# A helical minibinder against a UPF0033 domain

A surface that mixes oily side chains with charged ones poses a chemical problem. Nonpolar groups gain from being covered, while charged groups pay for losing their water unless a suitable partner takes its place. The site considered here, on a UPF0033 domain-containing protein from the Terrabacteria group, has both kinds close together.

The target: MLTVDARGLSCPEPVILTKQAMKNNDVNRIDVLVDSGASRDNVARAAERAGWTVQTEELPGFEFRLILSR

The starting binder, 93 residues long: SNAEIAALVSMFEASPGRPADYREAALESILEEIADGYKDGAITREQAEEHLRRLAAQGVGELILEILEKIIAQDEETGRELMAIARRPVAEN

Co-folded model of the target and the binder:
């Protein structure tokens, strides 16, 4: 399992970091932390295109944890 | 939006020294945004052409085509239209 902390990063860095993490063949779960709805939506869309299932949790302070699994 | 996509292309142009895997992920993200914008009508065909031309000028033309093949597998119509644009020769000045 990997955690990608993309809070404080602007577009497109959260998606780029997530795509890099998804290329690790040994990993079947990635948690991605973002702090905007735009990053949440963009990361979710990128992960779904790559064949990952996405579950989103809203955290305090308008932050989000995306749980990517395959 | 076209403005957001243009900013992404500009950032790609400004980052030739980043690692190859980073640049590949960035290019994938940009092409997916172009495809979404073109499909949804948020950018015109002419705008998509300009974005693709700018990206190809960065020496990643072969990678653009590889990524567009993946997009074709998910959305054949949008992907084929972008592929046709990407294979156009660079216009002479």
């Amino acid at each position: 399992m990997l955690t990608v902390d993309a809070r404080g990063l602007s577009c497109p860095e959260p998606v780029i970091l997530t795509k890099q993490a998804m290329k690790n063949n040994d990993v079947n779960r990635i948690d991605v932390l973002v702090d905007s709805g735009a990053s949440r939506d963009n990361v979710a869309r990128a992960a779904e295109r790559a064949g990952w299932t996405v579950q989103t949790e809203e955290l305090p302070g308008f932050e989000f944890r995306l749980i990517l699994s395959r | 939006s076209n403005a957001e996509i243009a900013a992404l292309v500009s950032m790609f142009e400004a980052s030739p020294g980043r690692p190859a895997d980073y640049r590949e992920a960035a290019l994938e993200s940009i092409l997916e945004e172009i495809a979404d914008g073109y499909k949804d009508g948020a950018i015109t065909r002419e705008q998509a052409e300009e974005h693709l031309r700018r990206l190809a000028a960065q020496g990643v033309g072969e990678l653009i085509l590889e990524i567009l093949e993946k997009i074709i597998a998910q959305d054949e119509e949008t992907g084929r239209e972008l592929m046709a644009i990407a294979r156009r020769p660079v216009a002479e000045n």

Every structure and outcome here comes from computer prediction of each variant's interface, and none is measured.

The site comprises the target's C11 and P12 in a loop, a helix running through E13, V15, I16, K19, Q20 and K23, and further helical residues N42, R45 and R49. The binder meets it mainly with helix 2. Mutations are always in the binder, and each mutant is built on, and compared with, the best design so far.

## Along the face of helix 2

What happens when helix 2 takes A to L at position 25? Predicted binding is about the same, and A25 stays. Leucine keeps alanine's contacts with the target's I16 and K19 and reaches Q20 as well. Meanwhile, the binder's D21 loses its hydrogen bond to Q20, its E24 loses a salt bridge to K23, and its E28 stops packing against K19. Gains and losses may simply cancel.

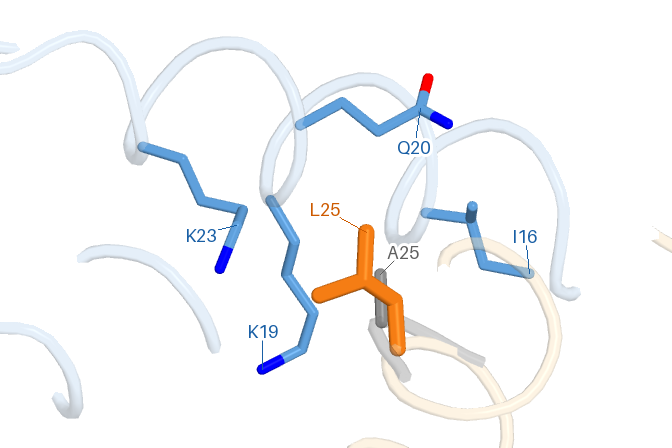
A to L at position 25 near the target's I16, K19, Q20 and K23, with the old side chain gray, the new one orange and target residues blue. Only one of the repeated predictions is pictured each time, with dashes for its possible hydrogen bonds; only those that persist from model to model count as bonds in the text.

How about E to H at position 33, farther along the helix? It is predicted to impair binding, and E33 is retained. The glutamate forms a salt bridge with the target's R45. The mutant cannot be placed reliably, so its contacts are unknown, but a shorter, mostly neutral histidine seems a poor partner for arginine.

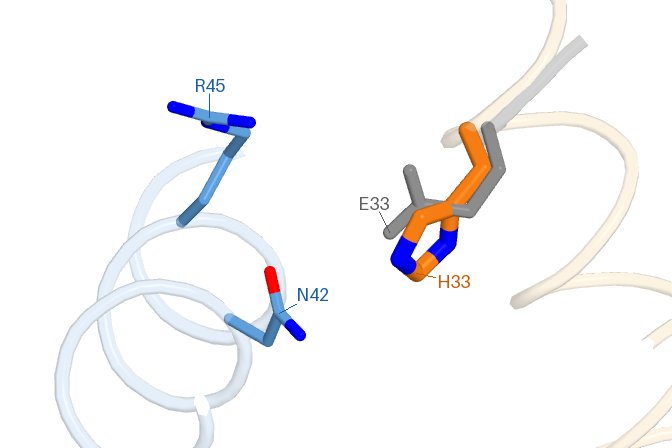
E to H at position 33, with the target's N42 and R45.

And S to F at position 29, midway between those two? This is predicted to stabilize the complex greatly, and F29 is carried forward. Serine only grazes the target's V15 and K19, whereas the phenylalanine ring lies against C11, P12 and V15. It probably covers a nonpolar patch that the small polar side chain leaves open.

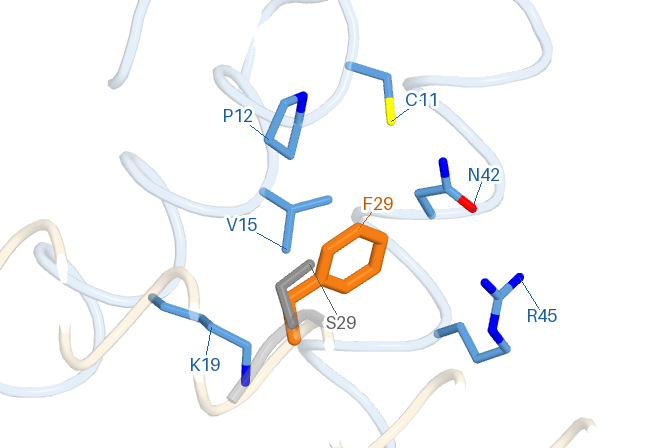
S to F at position 29, with target residues including C11, P12 and V15.

Suppose we combine F to R at position 29 with L to I at position 8, in helix 1? Predicted binding is severely impaired, and both are discarded. L8 rests on the target's P12, and F29 on C11, P12 and V15, but the mutant has no dependable pose. A charge on that oily patch is a plausible culprit, though isoleucine's different branching could also matter.

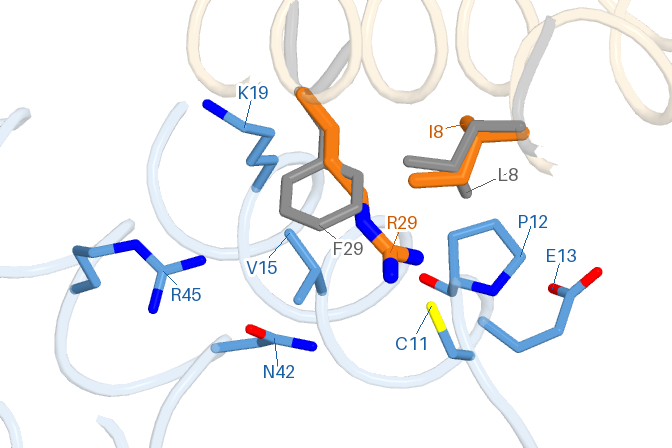
F to R at position 29 and L to I at position 8, laid onto the earlier design's pose near the target's C11, P12 and V15.

## The flanks and the middle of the interface

What of M to R at position 11, in helix 1, together with Q to M at position 74, in helix 4? The complex is predicted to be about as stable, and neither is adopted. Arginine packs against the target's P12 much as methionine does. At position 74, a hydrogen bond to the backbone of the target's R49 gives way to packing against that residue. Both positions seem to allow some latitude.

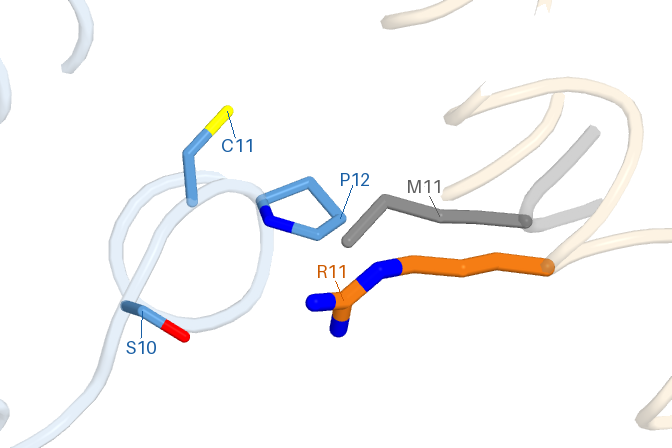
M to R at position 11, beside the target's S10, C11 and P12.

What does A to M at position 25 do? It leaves predicted binding essentially unchanged, so alanine remains. Methionine extends beyond the target's I16 and K19 to Q20 and K23, and the binder gains contacts with the target's C11 and A46. However, the binder's L8 leaves P12, and its D21 and E24 again lose their polar partners. A larger interface side chain can trade contacts without a net benefit.

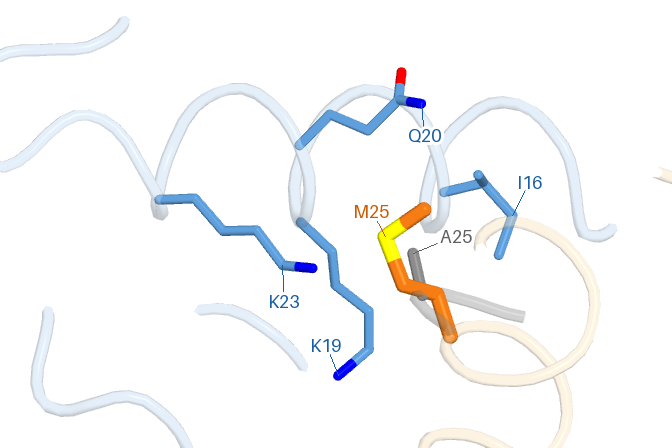
A to M at position 25, with the target's I16, K19, Q20 and K23.

Now take R to Q at position 18, in a loop, with D to E at position 36, in helix 2: what follows? The pair is predicted to destabilize the complex and is set aside. R18 brushes the target's E13, while glutamine has no lasting contact. E36 preserves aspartate's salt bridges to the target's R45 and R49, although the binder's E28 loses one to K23. Removing a positive charge near E13 may contribute, but the two mutations cannot be separated.

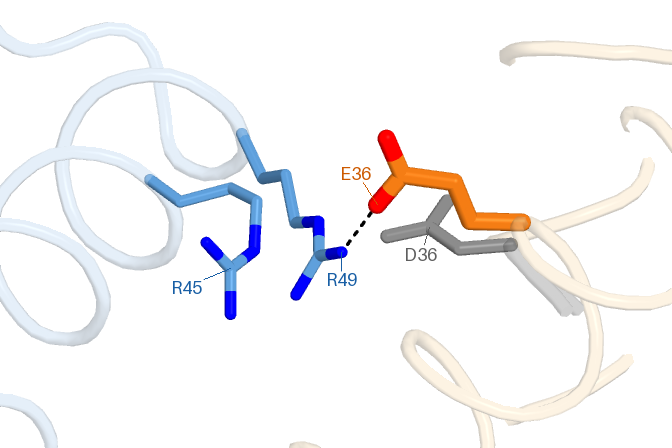
D to E at position 36, facing the target's R45 and R49.

Where do A to M at position 26, in helix 2, and E to P at position 76, in helix 5, take us? Together they are predicted to improve binding, and both join the best design so far. Position 26 packs against the target's I16 before and after, and methionine may cover it more fully. Neither residue at position 76 holds a target contact, and the binder's E28 loses its bridge to K23. The contacts do not establish which mutation is responsible.

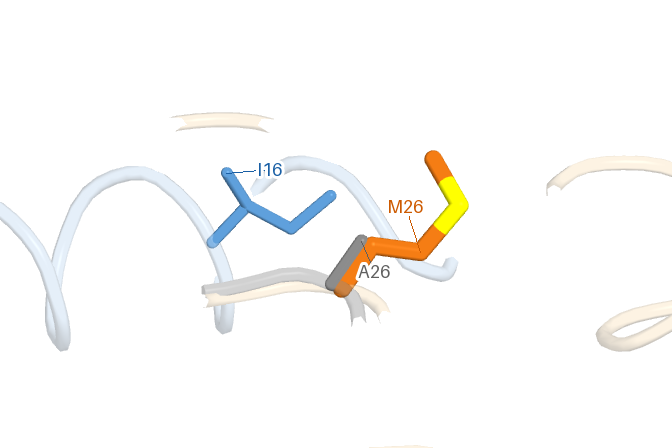
A to M at position 26, next to the target's I16.

How does the complex respond to R to E at position 18 plus D to F at position 36? It is predicted to be strongly destabilized, so R18 and D36 stay. Phenylalanine hardly reaches the target's R45 and R49, with which aspartate forms salt bridges. E18 has no stable contact and puts a negative charge in the neighborhood of the target's E13. The binder's F29 gains a contact with K19 while its D21 loses Q20. Poorer charge matching at either mutated position could explain the result.

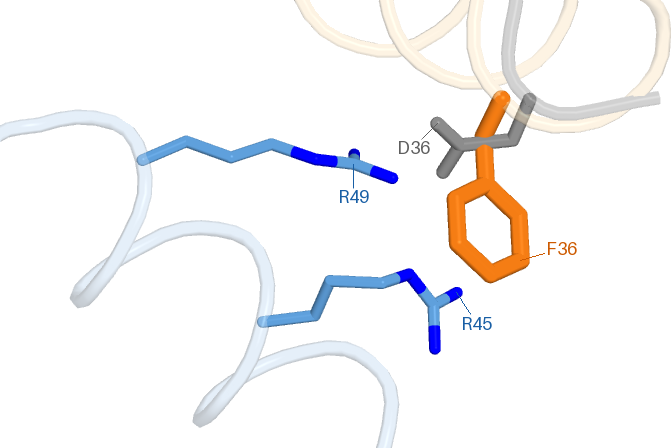
D to F at position 36, with the target's R45 and R49.

What if L to N at position 8 accompanies Q to E at position 74? A large loss of binding is predicted, and the mutant is dropped. Leucine packs against the target's P12, but polar asparagine merely skims C11. E74 turns a faint contact with the target's R49 into packing and a salt bridge, while the binder's E33 loses its bridge to R45. One new ion pair apparently cannot make up for the other changes.

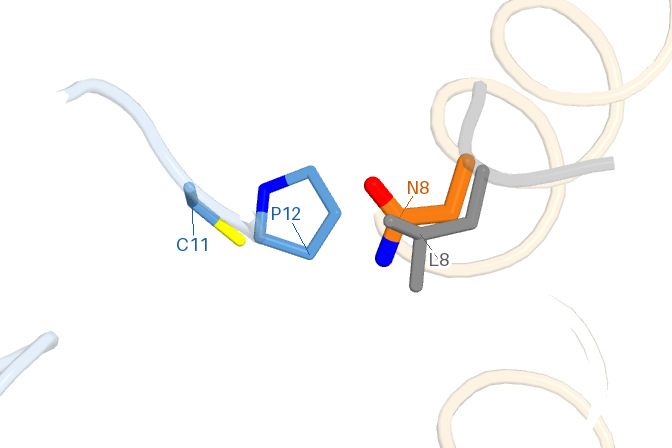
L to N at position 8, near the target's C11 and P12.

## The nonpolar patch and its charged neighbors

What comes of F to L at position 29? It is predicted to impair binding, and phenylalanine is kept. In the best design so far, the ring touches the target's P12, V15 and N42, while leucine touches V15 and K19. The binder's E24 and E28 gain contacts with K23, and its A25 loses I16. Since both side chains are nonpolar, the ring's size and flat shape probably matter too.

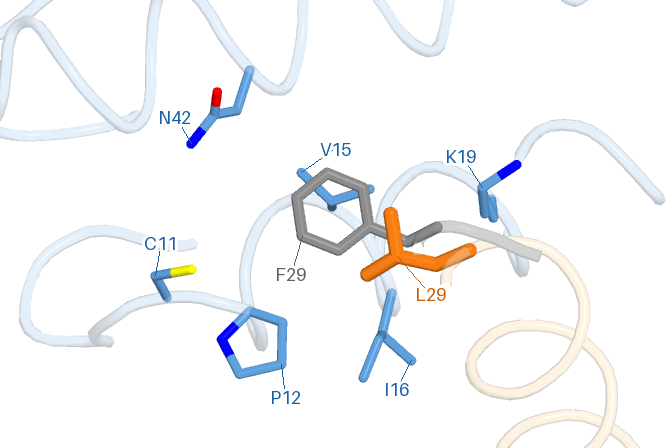
F to L at position 29, with target residues including P12, V15, K19 and N42.

Consider R to H at position 18 with Y to S at position 22, early in helix 2: what do you expect? The prediction is a sharply destabilized complex, and neither mutation is kept. Tyrosine hydrogen-bonds to the target's E13 and packs against E13 and I16, while serine only just reaches I16 and Q20. H18 also gives up arginine's light touch on E13. Serine has a hydroxyl too, but presumably lacks the reach and surface to stand in for tyrosine.

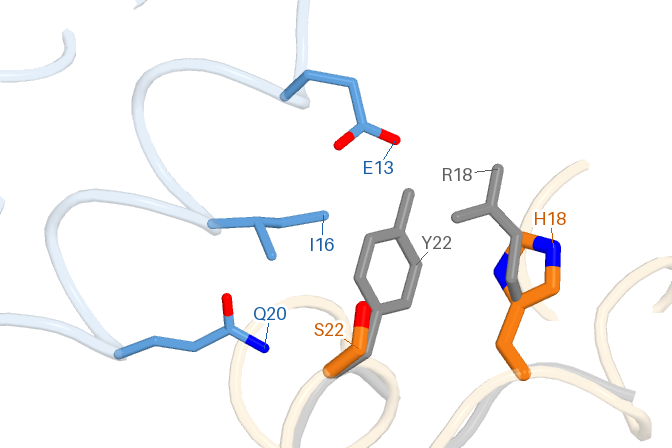
Y to S at position 22 and R to H at position 18, with the target's E13, I16 and Q20.

What is the effect of E to D at both positions 28 and 33, in helix 2? Binding is predicted to be heavily impaired, so both glutamates remain. D28 retains the packing and salt bridge with the target's K19, but D33 no longer holds R45 or any other target residue. Charge is conserved, so the likely problem is reach at position 33, though a cost at 28 is not excluded.

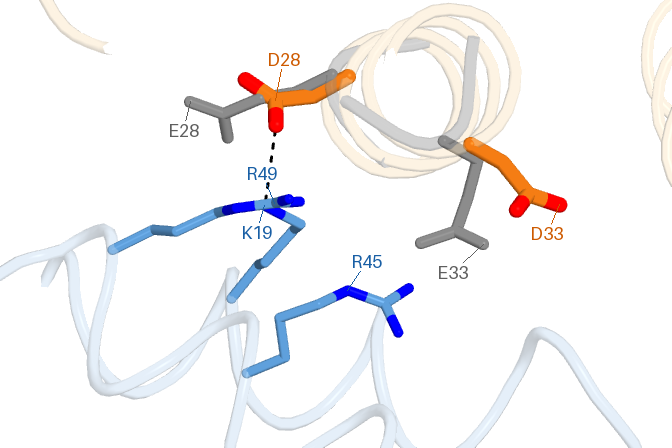
E to D at positions 28 and 33, with the target's K19, R45 and R49.

And Y to K at position 22, paired with M to A at position 26? This mutant is predicted to destabilize the complex and goes no further. Lysine might be expected to pair with the target's E13, yet it lies against I16 and Q20, and tyrosine's hydrogen bond disappears. A26 still touches I16, while the binder's D36 loses its bridge to R45. Either mutation could be costly, since both remove nonpolar surface near I16.

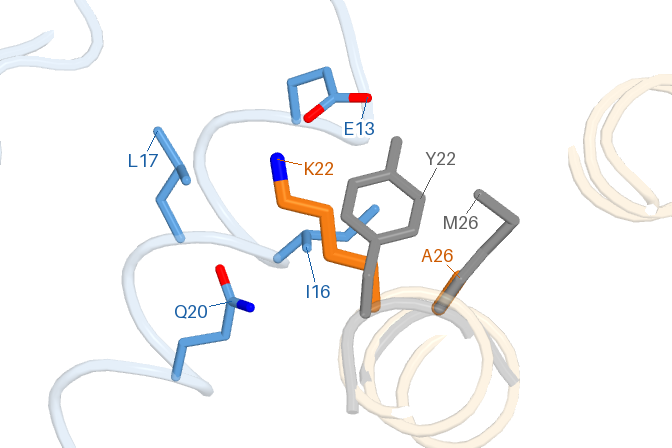
Y to K at position 22 and M to A at position 26, with the target's E13, I16, L17 and Q20.

## Helix 2 and its surroundings

What happens with A to L at position 25 now, alongside E to K at position 66, in helix 4? The combination is predicted to stabilize the complex, and both are carried forward. L25 again adds the target's Q20 to I16 and K19, and the binder's D21 loses its hydrogen bond. The binder's M26 gains the target's P12 as its L8 and M11 let go of it. Position 66 has no persistent target contact either way. Leucine alone was neutral earlier, so the gain may reflect its new neighbors, an indirect effect of K66, or both.

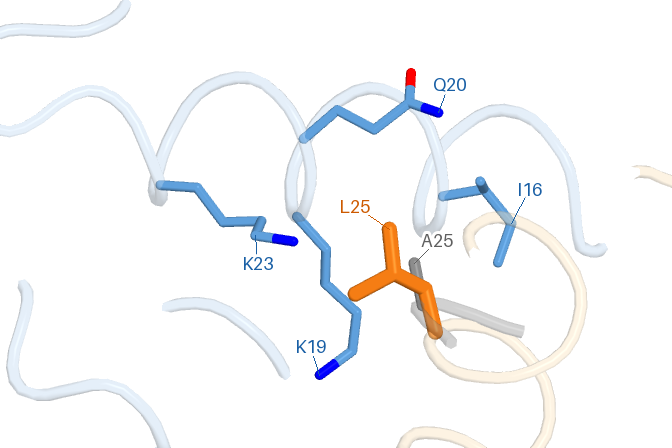
A to L at position 25, with the target's I16, K19, Q20 and K23.

How do G to A at position 37, in helix 2, and L to I at position 52, in helix 3, play out? Predicted binding holds about level, and neither is taken up. These positions make no regular contact with the target before or after. Alanine generally favors a helix more than glycine does, but no benefit shows here.

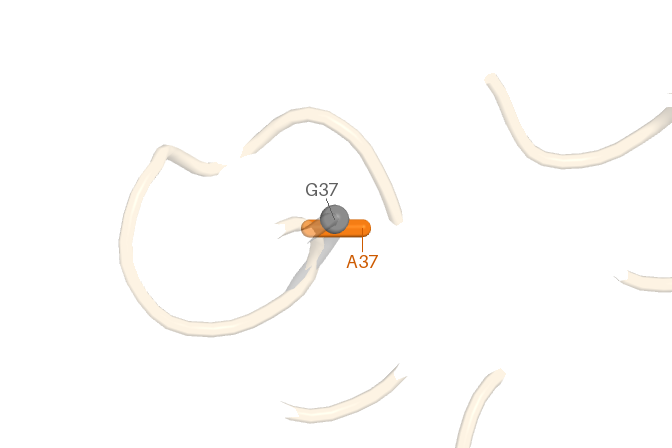
G to A at position 37, with no target residue close enough to draw.

What about L to V at position 27, in helix 2, with E to A at position 92, in the tail? Predicted stability hardly moves, and the best design so far stands. Neither position engages the target. The binder's M11 picks up the target's C11 and its F29 picks up P12, without evident advantage.

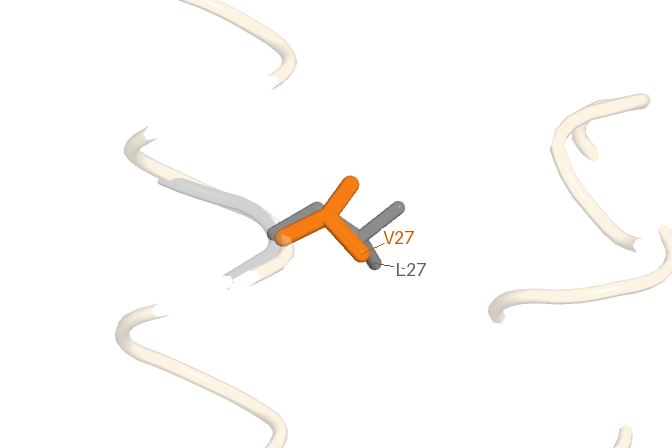
L to V at position 27, with no target residue near enough to show.

What does A to R at position 42, in a binder loop, bring? No appreciable change in binding is predicted, and alanine stays. Neither side chain makes a sustained target contact, so the added charge probably has little to act on.

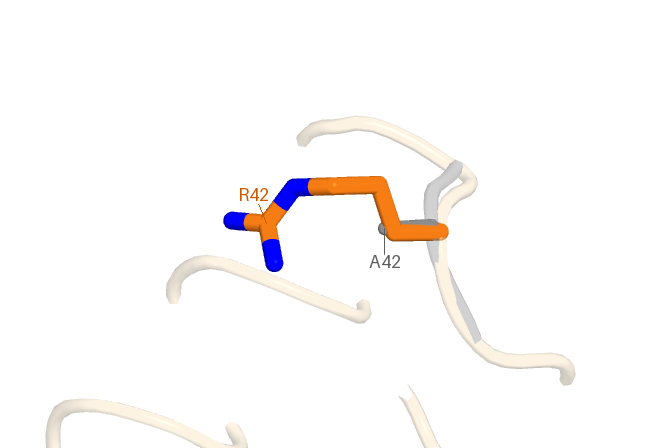
A to R at position 42, with no target residue within drawing distance.

## The interface as a whole

The best design overall carries A to L at position 25, A to M at 26, S to F at 29, E to K at 66 and E to P at 76. It is predicted to bind far better than the starting design, with a confidently modelled interface.

Its sequence: SNAEIAALVSMFEASPGRPADYRELMLEFILEEIADGYKDGAITREQAEEHLRRLAAQGVGELILKILEKIIAQDPETGRELMAIARRPVAEN

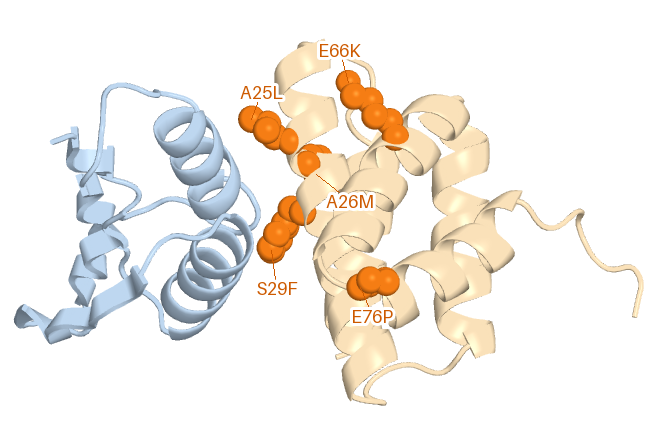
The whole final complex, with the target pale blue, the binder pale orange and side chains that differ from the start as orange spheres.

So what does this target want? The predictions favor a helix with a nonpolar center and well-placed charges beside it. The clearest preference is for an aromatic ring at binder position 29, which ends up against the target's V15 and N42. The binder's Y22 supplies both a hydrogen bond to the target's E13 and packing on I16. Its L25 and M26 cover the target's I16 and P12 respectively, although each arrives with a second mutation.

For the target's K19, R45 and R49, the predictions favor acids at binder positions 28, 32, 33 and 36, with glutamate's length apparently important at 33. Position 32 is never varied, so its case rests on contacts alone. The binder's R18 finishes in a salt bridge with the target's E13, and its Q74 hydrogen-bonds to the backbone of R49.

The predictions argue against shrinking F29 or replacing E33. More tentatively, because the evidence comes from paired mutations, they discourage a charge at 29, a polar residue at 8, a nonpolar ring at 36, and the loss of R18 or Y22.